# Mutations in an antibody Fv modelled against chorismate lyase

The target was chorismate lyase from Neisseriaceae.

Target sequence: MKHINLNPMNPPLNWQDKLPEELPQGWNERAAALCQAQSLTAALRALGGSFMVKVLYMGELDGQGNLFGENHAEIAAPQFVRDVLLHLDGVPVVQARSACSLQSQAWRGVLDCGTQPLGERLFDGTLPLKRSAFEFCLMENVGGQDDFRRPVAARRSYFDWDGEVLELTEYFLPGLARIVR

Starting heavy (HC) and light (LC) chains, each numbered sequentially: VH: DVQLQESGPSLVKPSQTLSLTCSVTGDSIKDSQISWIRKFPGNRLEYMGYVDSSGETYYNPSLKSRISITRDTSKNQYYLDLNSVTTEDTATYYCANWLFSYWGQGTLVTVSA VL: DIVLTQSPATLSVTPGNSVSLSCRASQSVRFTVHWYQQKSHESPRLLIKYSSNRVSGIPSRFRGRGRGTRFRLSINSVETEDFGMYFCQQLFNFVETFGGGTKLEIK

Here is the predicted structure of the unmutated complex.
């Protein structure tokens, strides 16, 4: 479903089935490989250091809207979302939104995991999940005091659990390039 | 439901270690996070630090050389140690869950000779 | 560290009137601000999470709003049970700092 863009300086994202050839500023091949990892949580932990999760929001989507002009075709409105900010050594490197239907009690139960990294829950082998291929986009950093918190690229994928869909969108932040240099 | 309760000494001498326990009932702490907060006599709240579900900690930089937060999942308890206390550490100490929707009742600790 | 500045420090009000309490952050914390009430000899009580989401069981006269650096807690038609301390807290970074508080007292 295409939604109305209320901010003309934040246009709808252009999702593609491959990582764009022109990489974000400051990215190298390690950053490009990291954003294609099956489990981003596992890949980030493998870099070493302190991995920590901040939950920025969890609840119904009534007052939050789309984070960055996303087009959501797989999940009917209204939605339940969990927004987190992943950190390495205190540096924010990824922001993620997990979204499911308000009626999906199974997915809402999985998302009710506190500050536990969702990737550890999804890939521990206890859930009978199917995952879509990734879609990617480059994003324009529109500036401001939060410039290291504005995404430079994103990926999304869908998990299917008995016909109930979880959409996972992961936004790569400028700080990621600094960590993986 | 979930309940948090702080326990430990009400009086600690200067230069000693203040040790407190946060006991949790009504749920397992295995996948949980807890924060420690203290309230000074002037009604100022200070965030002290937390331990997350993986055992990772983060401490307020003002306390980082003196504070330790740990847990024991088999006892369903969290622990706060604050070393080398002074009278300025006199406060009511609370533990709270990651959303701060559940707080313990608090325990007043007085640091006095 | 992110500093939260609450104003006013003390707010005197006659029951039945409405008030608005301010919390300003030293940098953007997006929506990640909670509001608490604390009465004498009690633990803090969470009222509002994520700037505007009222916690179950909290009266509808409490409303939160704001994003970025400016946040407000409104209390419509203040009741005698509402007097006490009010704190804001940011949970955007790992040092989850509190504001200095606003004392709501009877006029």
């Amino acid at each position: 479903m295409k939604h109305i863009n209320l901010n003309p300086m934040n246009p709808p994202l252009n999702w593609q089935d491959k990582l764009p050839e022109e990489l974000p500023q400051g990215w190298n091949e390690r950053a490009a490989a990291l954003c294609q990892a099956q489990s981003l949580t596992a890949a980030l932990r493998a870099l070493g250091g302190s991995f920590m999760v901040k939950v920025l929001y969890m609840g119904e989507l009534d007052g939050q809207g789309n984070l960055f002009g996303e087009n959501h075709a797989e999940i009917a409105a209204p939605q339940f979302v969990r927004d987190v900010l992943l950190h390495l050594d205190g540096v924010p490197v990824v922001q993620a939104r997990s979204a499911c239907s308000l009626q999906s009690q199974a997915w809402r139960g999985v998302l009710d995991c506190g500050t536990q990294p969702l990737g550890e829950r999804l890939f521990d082998g206890t859930l009978p999940l199917k995952r879509s291929a990734f879609e990617f986009c480059l994003m324009e950093n529109v500036g401001g005091q939060d410039d290291f918190r504005r995404p430079v690229a994103a990926r999304r994928s869908y998990f299917d659990w008995d016909g109930e869909v979880l959409e996972l969108t992961e936004y790569f932040l400028p700080g990621l390039a600094r960590i993986v240099r | 439901d979930v309940q948090l309760q702080e326990s430990g000494p009400s009086l600690v001498k200067p230069s000693q270690t203040l040790s407190l326990t946060c006991s949790v009932t009504g749920d397992s702490i295995k996948d949980s996070q807890i924060s420690w907060i203290r309230k000074f006599p002037g009604n100022r709240l200070e965030y002290m630090g937390y331990v997350d579900s993986s055992g990772e900690t983060y401490y307020n930089p003002s306390l980082k050389s003196r504070i330790s937060i740990t847990r024991d999942t088999s006892k369903n308890q969290y622990y706060l140690d604050l070393n080398s206390v002074t009278t300025e550490d006199t406060a009511t100490y609370y533990c709270a869950n990651w959303l701060f929707s559940y707080w313990g009742q608090g325990t007043l600790v007085t640091v006095s000779a | 560290d992110i500093v939260l500045t609450q104003s006013p420090a003390t707010l005197s009000v006659t029951p039945g009137n409405s008030v608005s309490l301010s919390c300003r952050a030293s940098q953007s914390v997006r929506f990640t601000v909670h509001w608490y009430q604390q009465k004498s000899h009690e633990s803090p009580r969470l009222l509002i999470k994520y700037s505007s989401n009222r916690v179950s069981g909290i009266p509808s006269r409490f409303r939160g709003r704001g994003r970025g650096t400016r946040f407000r807690l409104s209390i419509n038609s203040v009741e005698t049970e509402d007097f006490g301390m009010y704190f804001c807290q940011q949970l955007f970074n790992f040092v989850e700092t509190f504001g200095g508080g606003t004392k709501l007292e009877i006029k």

All structures and binding outcomes described here were predicted computationally, and none was measured.

## HC tryptophan 98 to alanine, LC phenylalanine 31 to tyrosine, LC phenylalanine 94 to proline

This triple mutant, spanning CDR-H3, CDR-L1 and CDR-L3, was disfavored by the calculation relative to the starting design. Neither sequence could be placed reliably on the target, so no contacts explained the difference. Removing two aromatic side chains may have cost useful nonpolar surface. The starting design remained the incumbent, the best so far.

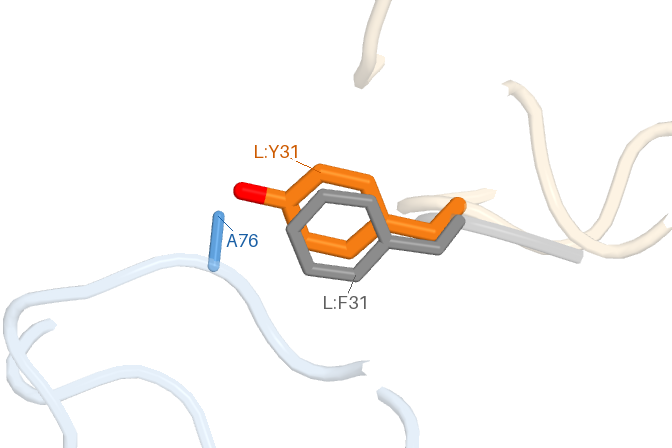
LC phenylalanine 31 to tyrosine near target Ala76, with the old side chain gray, the new one orange and the target blue. Throughout, dashed lines are the polar contacts of just the one model drawn; the text follows the consensus of the predictions, so the two can differ.

## HC tyrosine 50 to glycine, LC phenylalanine 31 to leucine

Together, these mutations in CDR-H2 and CDR-L1 were predicted to stabilize the complex, and both were carried forward. The Fv now took up a defined position, with LC Leu31 resting against target Tyr57, while HC Gly50 made no consistent contact. A branched aliphatic side chain may have fitted beside the tyrosine ring more easily than phenylalanine, although this mutant could not separate the two effects.

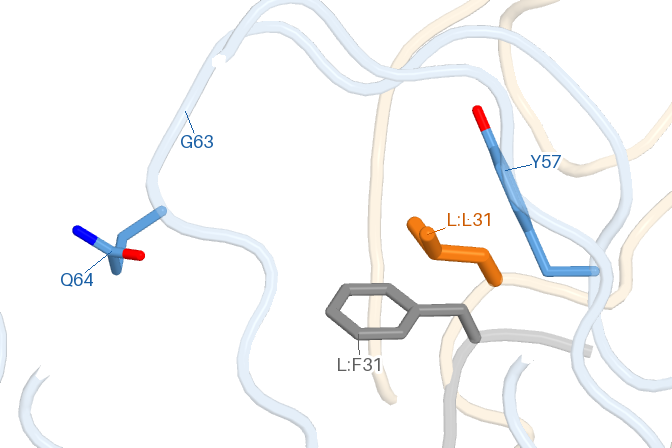
LC phenylalanine 31 to leucine, with target Tyr57, Gly63 and Gln64.

## HC glutamate 56 to tryptophan, HC tryptophan 98 to isoleucine, LC phenylalanine 92 to tryptophan

The calculation strongly disfavored this combination of CDR-H2, CDR-H3 and CDR-L3 mutations. In the incumbent, HC Glu56 hydrogen-bonded to target Ser50 and lay against Met52, HC Trp98 covered target Val55, Gly114 and Thr115, and LC Phe92 met target Leu56. The mutant had no reliable binding orientation and was dropped. A lost hydrogen bond, a smaller surface at HC 98 or crowding at LC 92 could each have contributed.

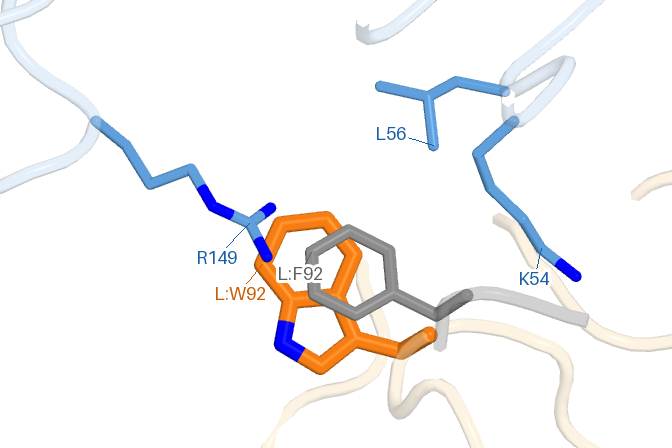
LC phenylalanine 92 to tryptophan, with target Lys54, Leu56 and Arg149.

## LC tyrosine 50 to arginine

Arginine at this CDR-L2 position was computed to be highly unfavorable. The ring of LC Tyr50 had lain against target Leu56 and Tyr57, and without it the placement of the Fv became uncertain. A flexible, charged side chain was probably a poor substitute on this largely nonpolar patch, and the tyrosine stayed.

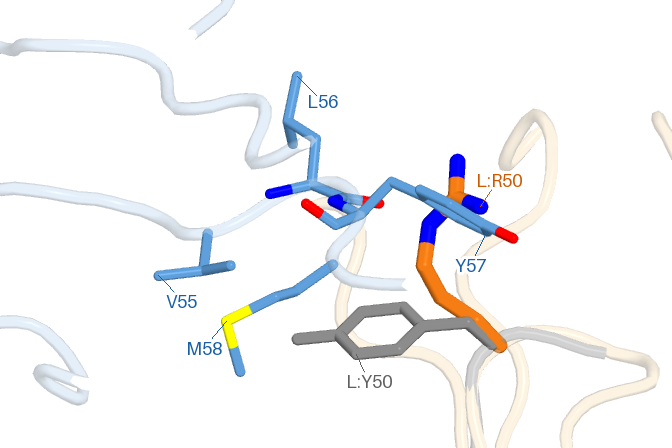
LC tyrosine 50 to arginine beside target Val55, Leu56, Tyr57 and Met58.

## LC phenylalanine 94 to tyrosine

Tyrosine at this CDR-L3 position was predicted to destabilize the complex severely. LC Phe94 had nestled among target Met52, Val53, Lys54 and His87, whereas the mutant found no dependable orientation. The only addition was a hydroxyl group, which suggested that the site lacked either room or a hydrogen-bond partner at the tip of the ring. The incumbent was retained.

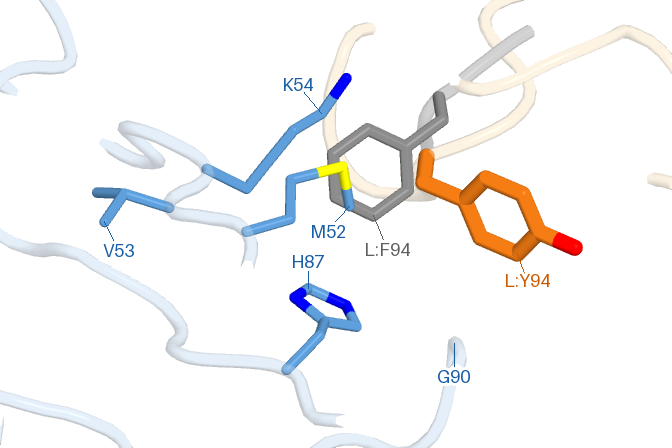
LC phenylalanine 94 to tyrosine among target Met52, Val53, Lys54, His87 and Gly90.

## LC asparagine 93 to tryptophan

This mutation, next door in CDR-L3, was disfavored by the calculation and was not kept. LC Trp93 preserved the backbone hydrogen bond that asparagine had made to target Lys54 and added packing against target Val91 and Pro92. However, the Fv adopted a different orientation, so the extra contacts may have come at the expense of the fit elsewhere.

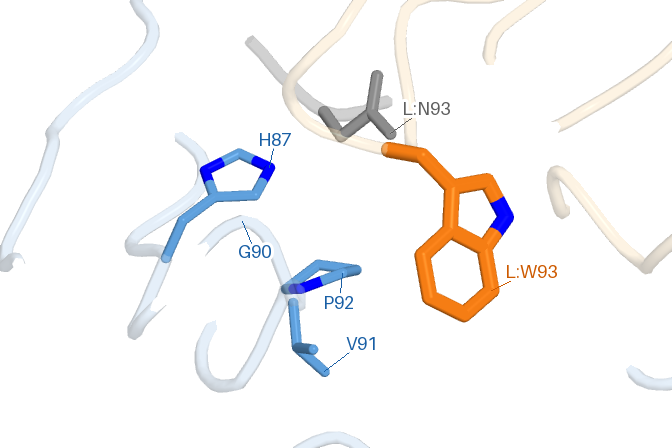
LC asparagine 93 to tryptophan, with target His87, Gly90, Val91 and Pro92.

## LC arginine 30 to asparagine, LC glutamate 96 to aspartate

The paired CDR-L1 and CDR-L3 mutations were computed to be very unfavorable and were discarded. LC Arg30 had only grazed target Leu56 and Gln95, while LC Glu96 had formed a salt bridge with target Lys54. The mutant could not be positioned with confidence. Aspartate, one methylene shorter, may have failed to reach the lysine, but the loss of arginine could also have mattered.

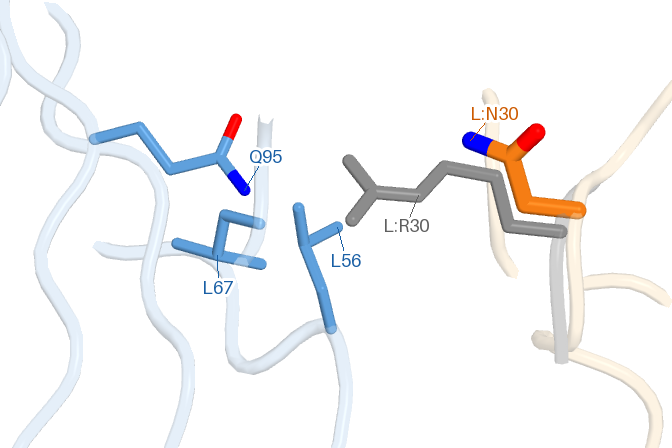
LC arginine 30 to asparagine, with target Leu56, Leu67 and Gln95.

## HC aspartate 52 to methionine, LC threonine 32 to glutamine, LC tyrosine 50 to methionine

These mutations in CDR-H2, CDR-L1 and CDR-L2 were predicted to destabilize the complex. HC Met52 packed against target Met52, which the aspartate had only skimmed. LC Gln32 kept threonine's contact with target Leu56 and added a hydrogen bond to Gln95. LC Met50 still met target Leu56 but traded Tyr57 for Leu67. The Fv sat differently, and the new contacts apparently did not compensate for the rearrangement, so the incumbent stood.

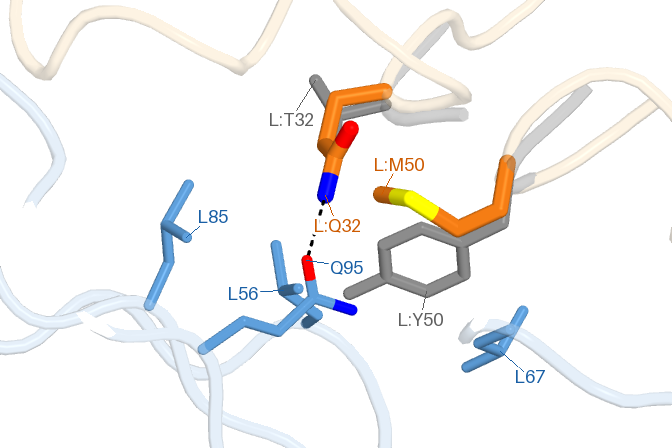
LC tyrosine 50 to methionine and LC threonine 32 to glutamine, with target Leu56, Leu67, Leu85 and Gln95.

## LC leucine 31 to proline, LC leucine 91 to isoleucine

Replacing these leucines in CDR-L1 and CDR-L3 was heavily disfavored by the calculation. LC Leu31 had leaned on target Tyr57, and LC Leu91 had made a backbone hydrogen bond to target Lys54. The mutant lacked a well-defined binding mode. Proline and beta-branched isoleucine both restrict the backbone, so either might have distorted its loop. Neither was kept.

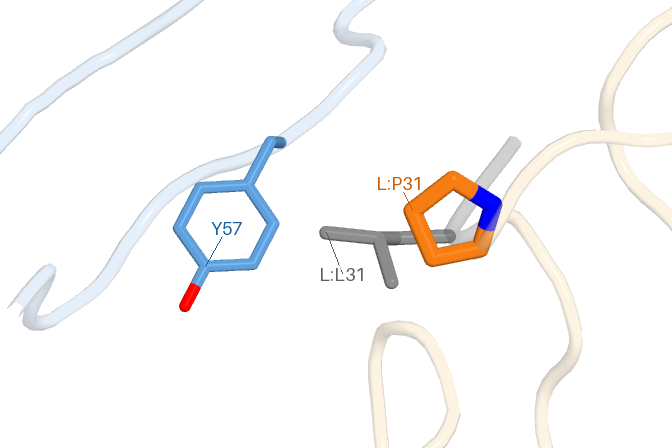
LC leucine 31 to proline beside target Tyr57.

## LC asparagine 53 to glutamine

Glutamine at this CDR-L2 position was computed to be favorable, and the mutant became the incumbent. LC Asn53 had scarcely reached target Tyr57, Met58 and Gly59. Glutamine hydrogen-bonded to Tyr57 and to the backbone of Met58, and LC Thr32 gained a hydrogen bond to the backbone of target Leu56. One extra methylene seemed to bring the amide within range of this target strand.

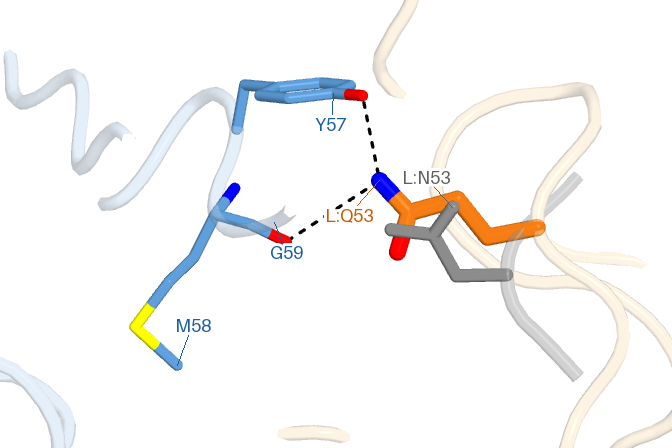
LC asparagine 53 to glutamine alongside target Tyr57, Met58 and Gly59.

## HC glutamine 33 to aspartate, HC serine 54 to asparagine, LC leucine 91 to glycine

The calculation favored this set of CDR-H1, CDR-H2 and CDR-L3 mutations, and all three were carried forward. HC Asp33 retained glutamine's hydrogen bond to target Thr115 but not its packing. HC Asn54 exchanged a glancing contact with target Phe51 for equally faint ones with Arg45 and Pro117. LC Gly91 lost the backbone hydrogen bond to target Lys54 and merely brushed Lys54 and Leu56. These contacts did not explain the gain.

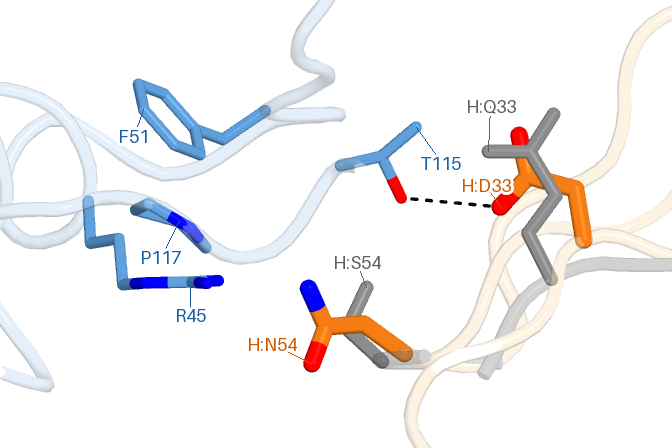
HC glutamine 33 to aspartate and HC serine 54 to asparagine, with target Arg45, Phe51, Thr115 and Pro117.

## HC glycine 50 to tyrosine

Restoring the original CDR-H2 tyrosine was computed to be about neutral, so glycine stayed. HC Tyr50 packed against target Met52, where glycine had offered no lasting contact. This tolerance hinted that LC Leu31 had driven the earlier paired gain, although the surrounding sequence had changed since then.

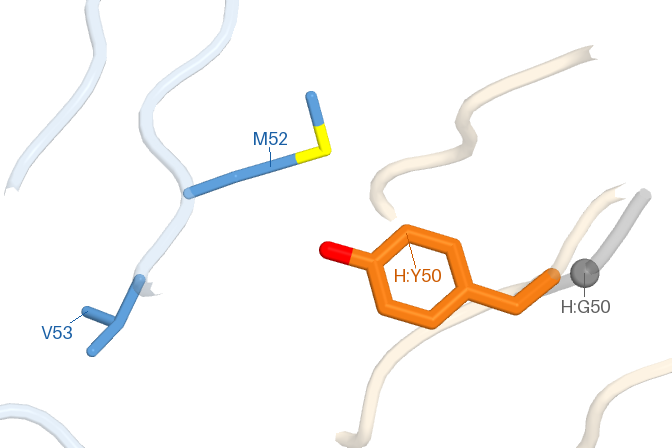
HC glycine 50 to tyrosine near target Met52 and Val53.

## HC aspartate 31 to glycine

Glycine at this CDR-H1 position left the predicted stability essentially unchanged, and the incumbent was kept. Neither residue engaged the target consistently, which probably explained why removing the charge mattered so little.

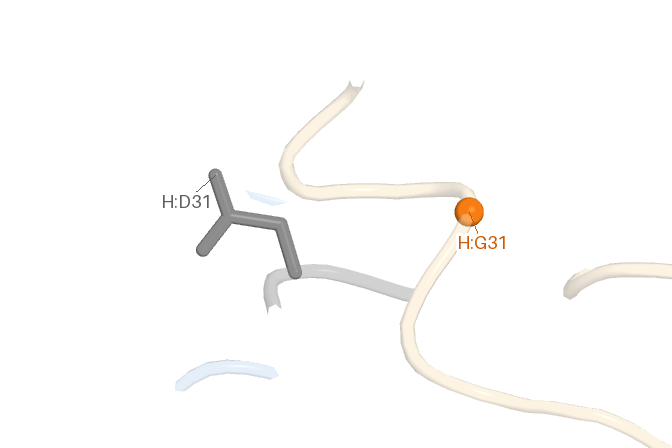
HC aspartate 31 to glycine, with no target residue close enough to be drawn.

## HC tyrosine 58 to arginine, LC tyrosine 50 to alanine

Replacing these CDR-H2 and CDR-L2 tyrosines was predicted to destabilize the complex greatly, and the mutant was dropped. HC Arg58 lost the packing against target Met52, while LC Ala50 kept target Tyr57 but lost Leu56. The Fv shifted: HC Glu56 lost its hydrogen bond to target Ser50 and its packing on Met52, and HC Trp98 gave up target Gly114 for Met58. New packing of LC Lys49 and LC Gln53 against target Tyr57 apparently could not replace the two rings, whose separate contributions remained unresolved.

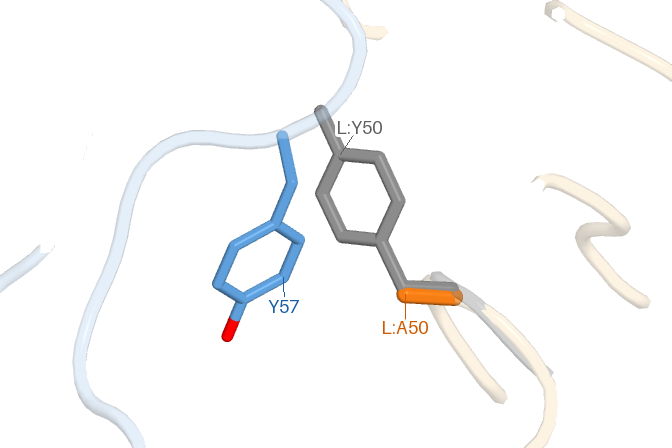
LC tyrosine 50 to alanine beside target Tyr57.

## LC phenylalanine 94 to leucine

Leucine at this CDR-L3 position was favored by the calculation and entered the incumbent. It kept phenylalanine's contacts with target Met52, Lys54 and His87 and added Gly90. Framework residue LC Arg67 gained a hydrogen bond to the backbone of target Gln64, although HC Glu56 stopped packing against target Met52 and LC Asn93 lost its backbone bond to target Lys54. Taken with the tyrosine mutant, this suggested a snug site suited to a compact nonpolar side chain.

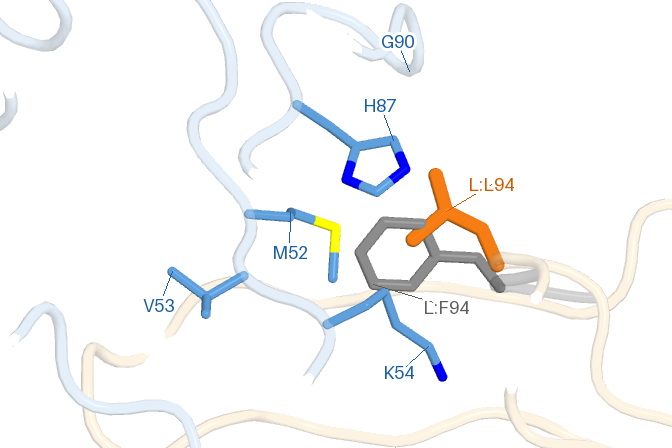
LC phenylalanine 94 to leucine among target Met52, Val53, Lys54, His87 and Gly90.

## HC asparagine 54 to methionine

Methionine at this CDR-H2 position was neither clearly favored nor disfavored by the calculation, and was not kept. HC Asn54 had lightly touched target Arg45, Thr115, Gln116, Pro117 and Glu120. Methionine packed against target Phe51, Pro117 and Glu120, but the hydrogen bond from LC Arg67 to target Gln64 disappeared. The gain and loss may have cancelled.

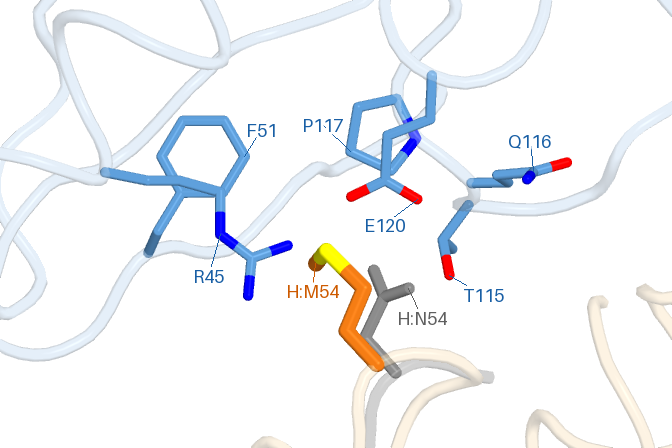
HC asparagine 54 to methionine, with target Arg45, Phe51, Thr115, Gln116, Pro117 and Glu120.

## The mutations carried forward

The best design was the incumbent established by LC phenylalanine 94 to leucine. It also carried HC Asp33, Gly50 and Asn54, and LC Leu31, Gln53 and Gly91. It was computed to be far more favorable than the start, with a confidently predicted interface.

Final design: VH: DVQLQESGPSLVKPSQTLSLTCSVTGDSIKDSDISWIRKFPGNRLEYMGGVDSNGETYYNPSLKSRISITRDTSKNQYYLDLNSVTTEDTATYYCANWLFSYWGQGTLVTVSA VL: DIVLTQSPATLSVTPGNSVSLSCRASQSVRLTVHWYQQKSHESPRLLIKYSSQRVSGIPSRFRGRGRGTRFRLSINSVETEDFGMYFCQQGFNLVETFGGGTKLEIK

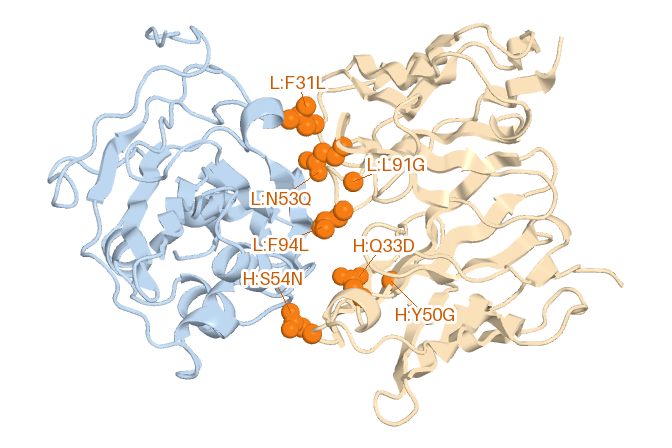
The whole final complex, with the target pale blue, the binder pale orange and the side chains that differ from the start as orange spheres.

## What the predictions favored against this target

The predictions favored nonpolar coverage of the target stretch from Met52 to Tyr57. Aromatic LC Tyr50 and LC Phe92 met target Leu56, aliphatic LC Leu31 met target Tyr57, HC Tyr58 met target Met52, and HC Trp98 spanned target Val55 and Gly114. Single mutations gave the clearest support for tyrosine over arginine at LC 50 and for compact leucine at LC 94, beside target Met52, Lys54 and His87.

Around this core, the predictions favored polar groups with enough reach, most clearly LC Gln53 for target Tyr57 and the Met58 backbone. Salt bridges joined LC Glu96 to target Lys54 and HC Lys30 to target Asp112. Hydrogen bonds linked HC Asp33 to target Thr115, LC Arg30 to target Gln95, LC Asn93 to target Arg149, and LC Thr32 and LC Arg67 to the target backbone, though most of these positions were never tested alone.

The calculations argued against arginine at LC 50, tyrosine at LC 94 and tryptophan at LC 93. They also disfavored combinations that removed contacting aromatics, shortened LC Glu96 or put proline at LC 31. HC 31, 50 and 54 tolerated the substitutions tried. Added packing alone did not ensure a predicted gain, and every mutant that settled into a shifted or different orientation was disfavored.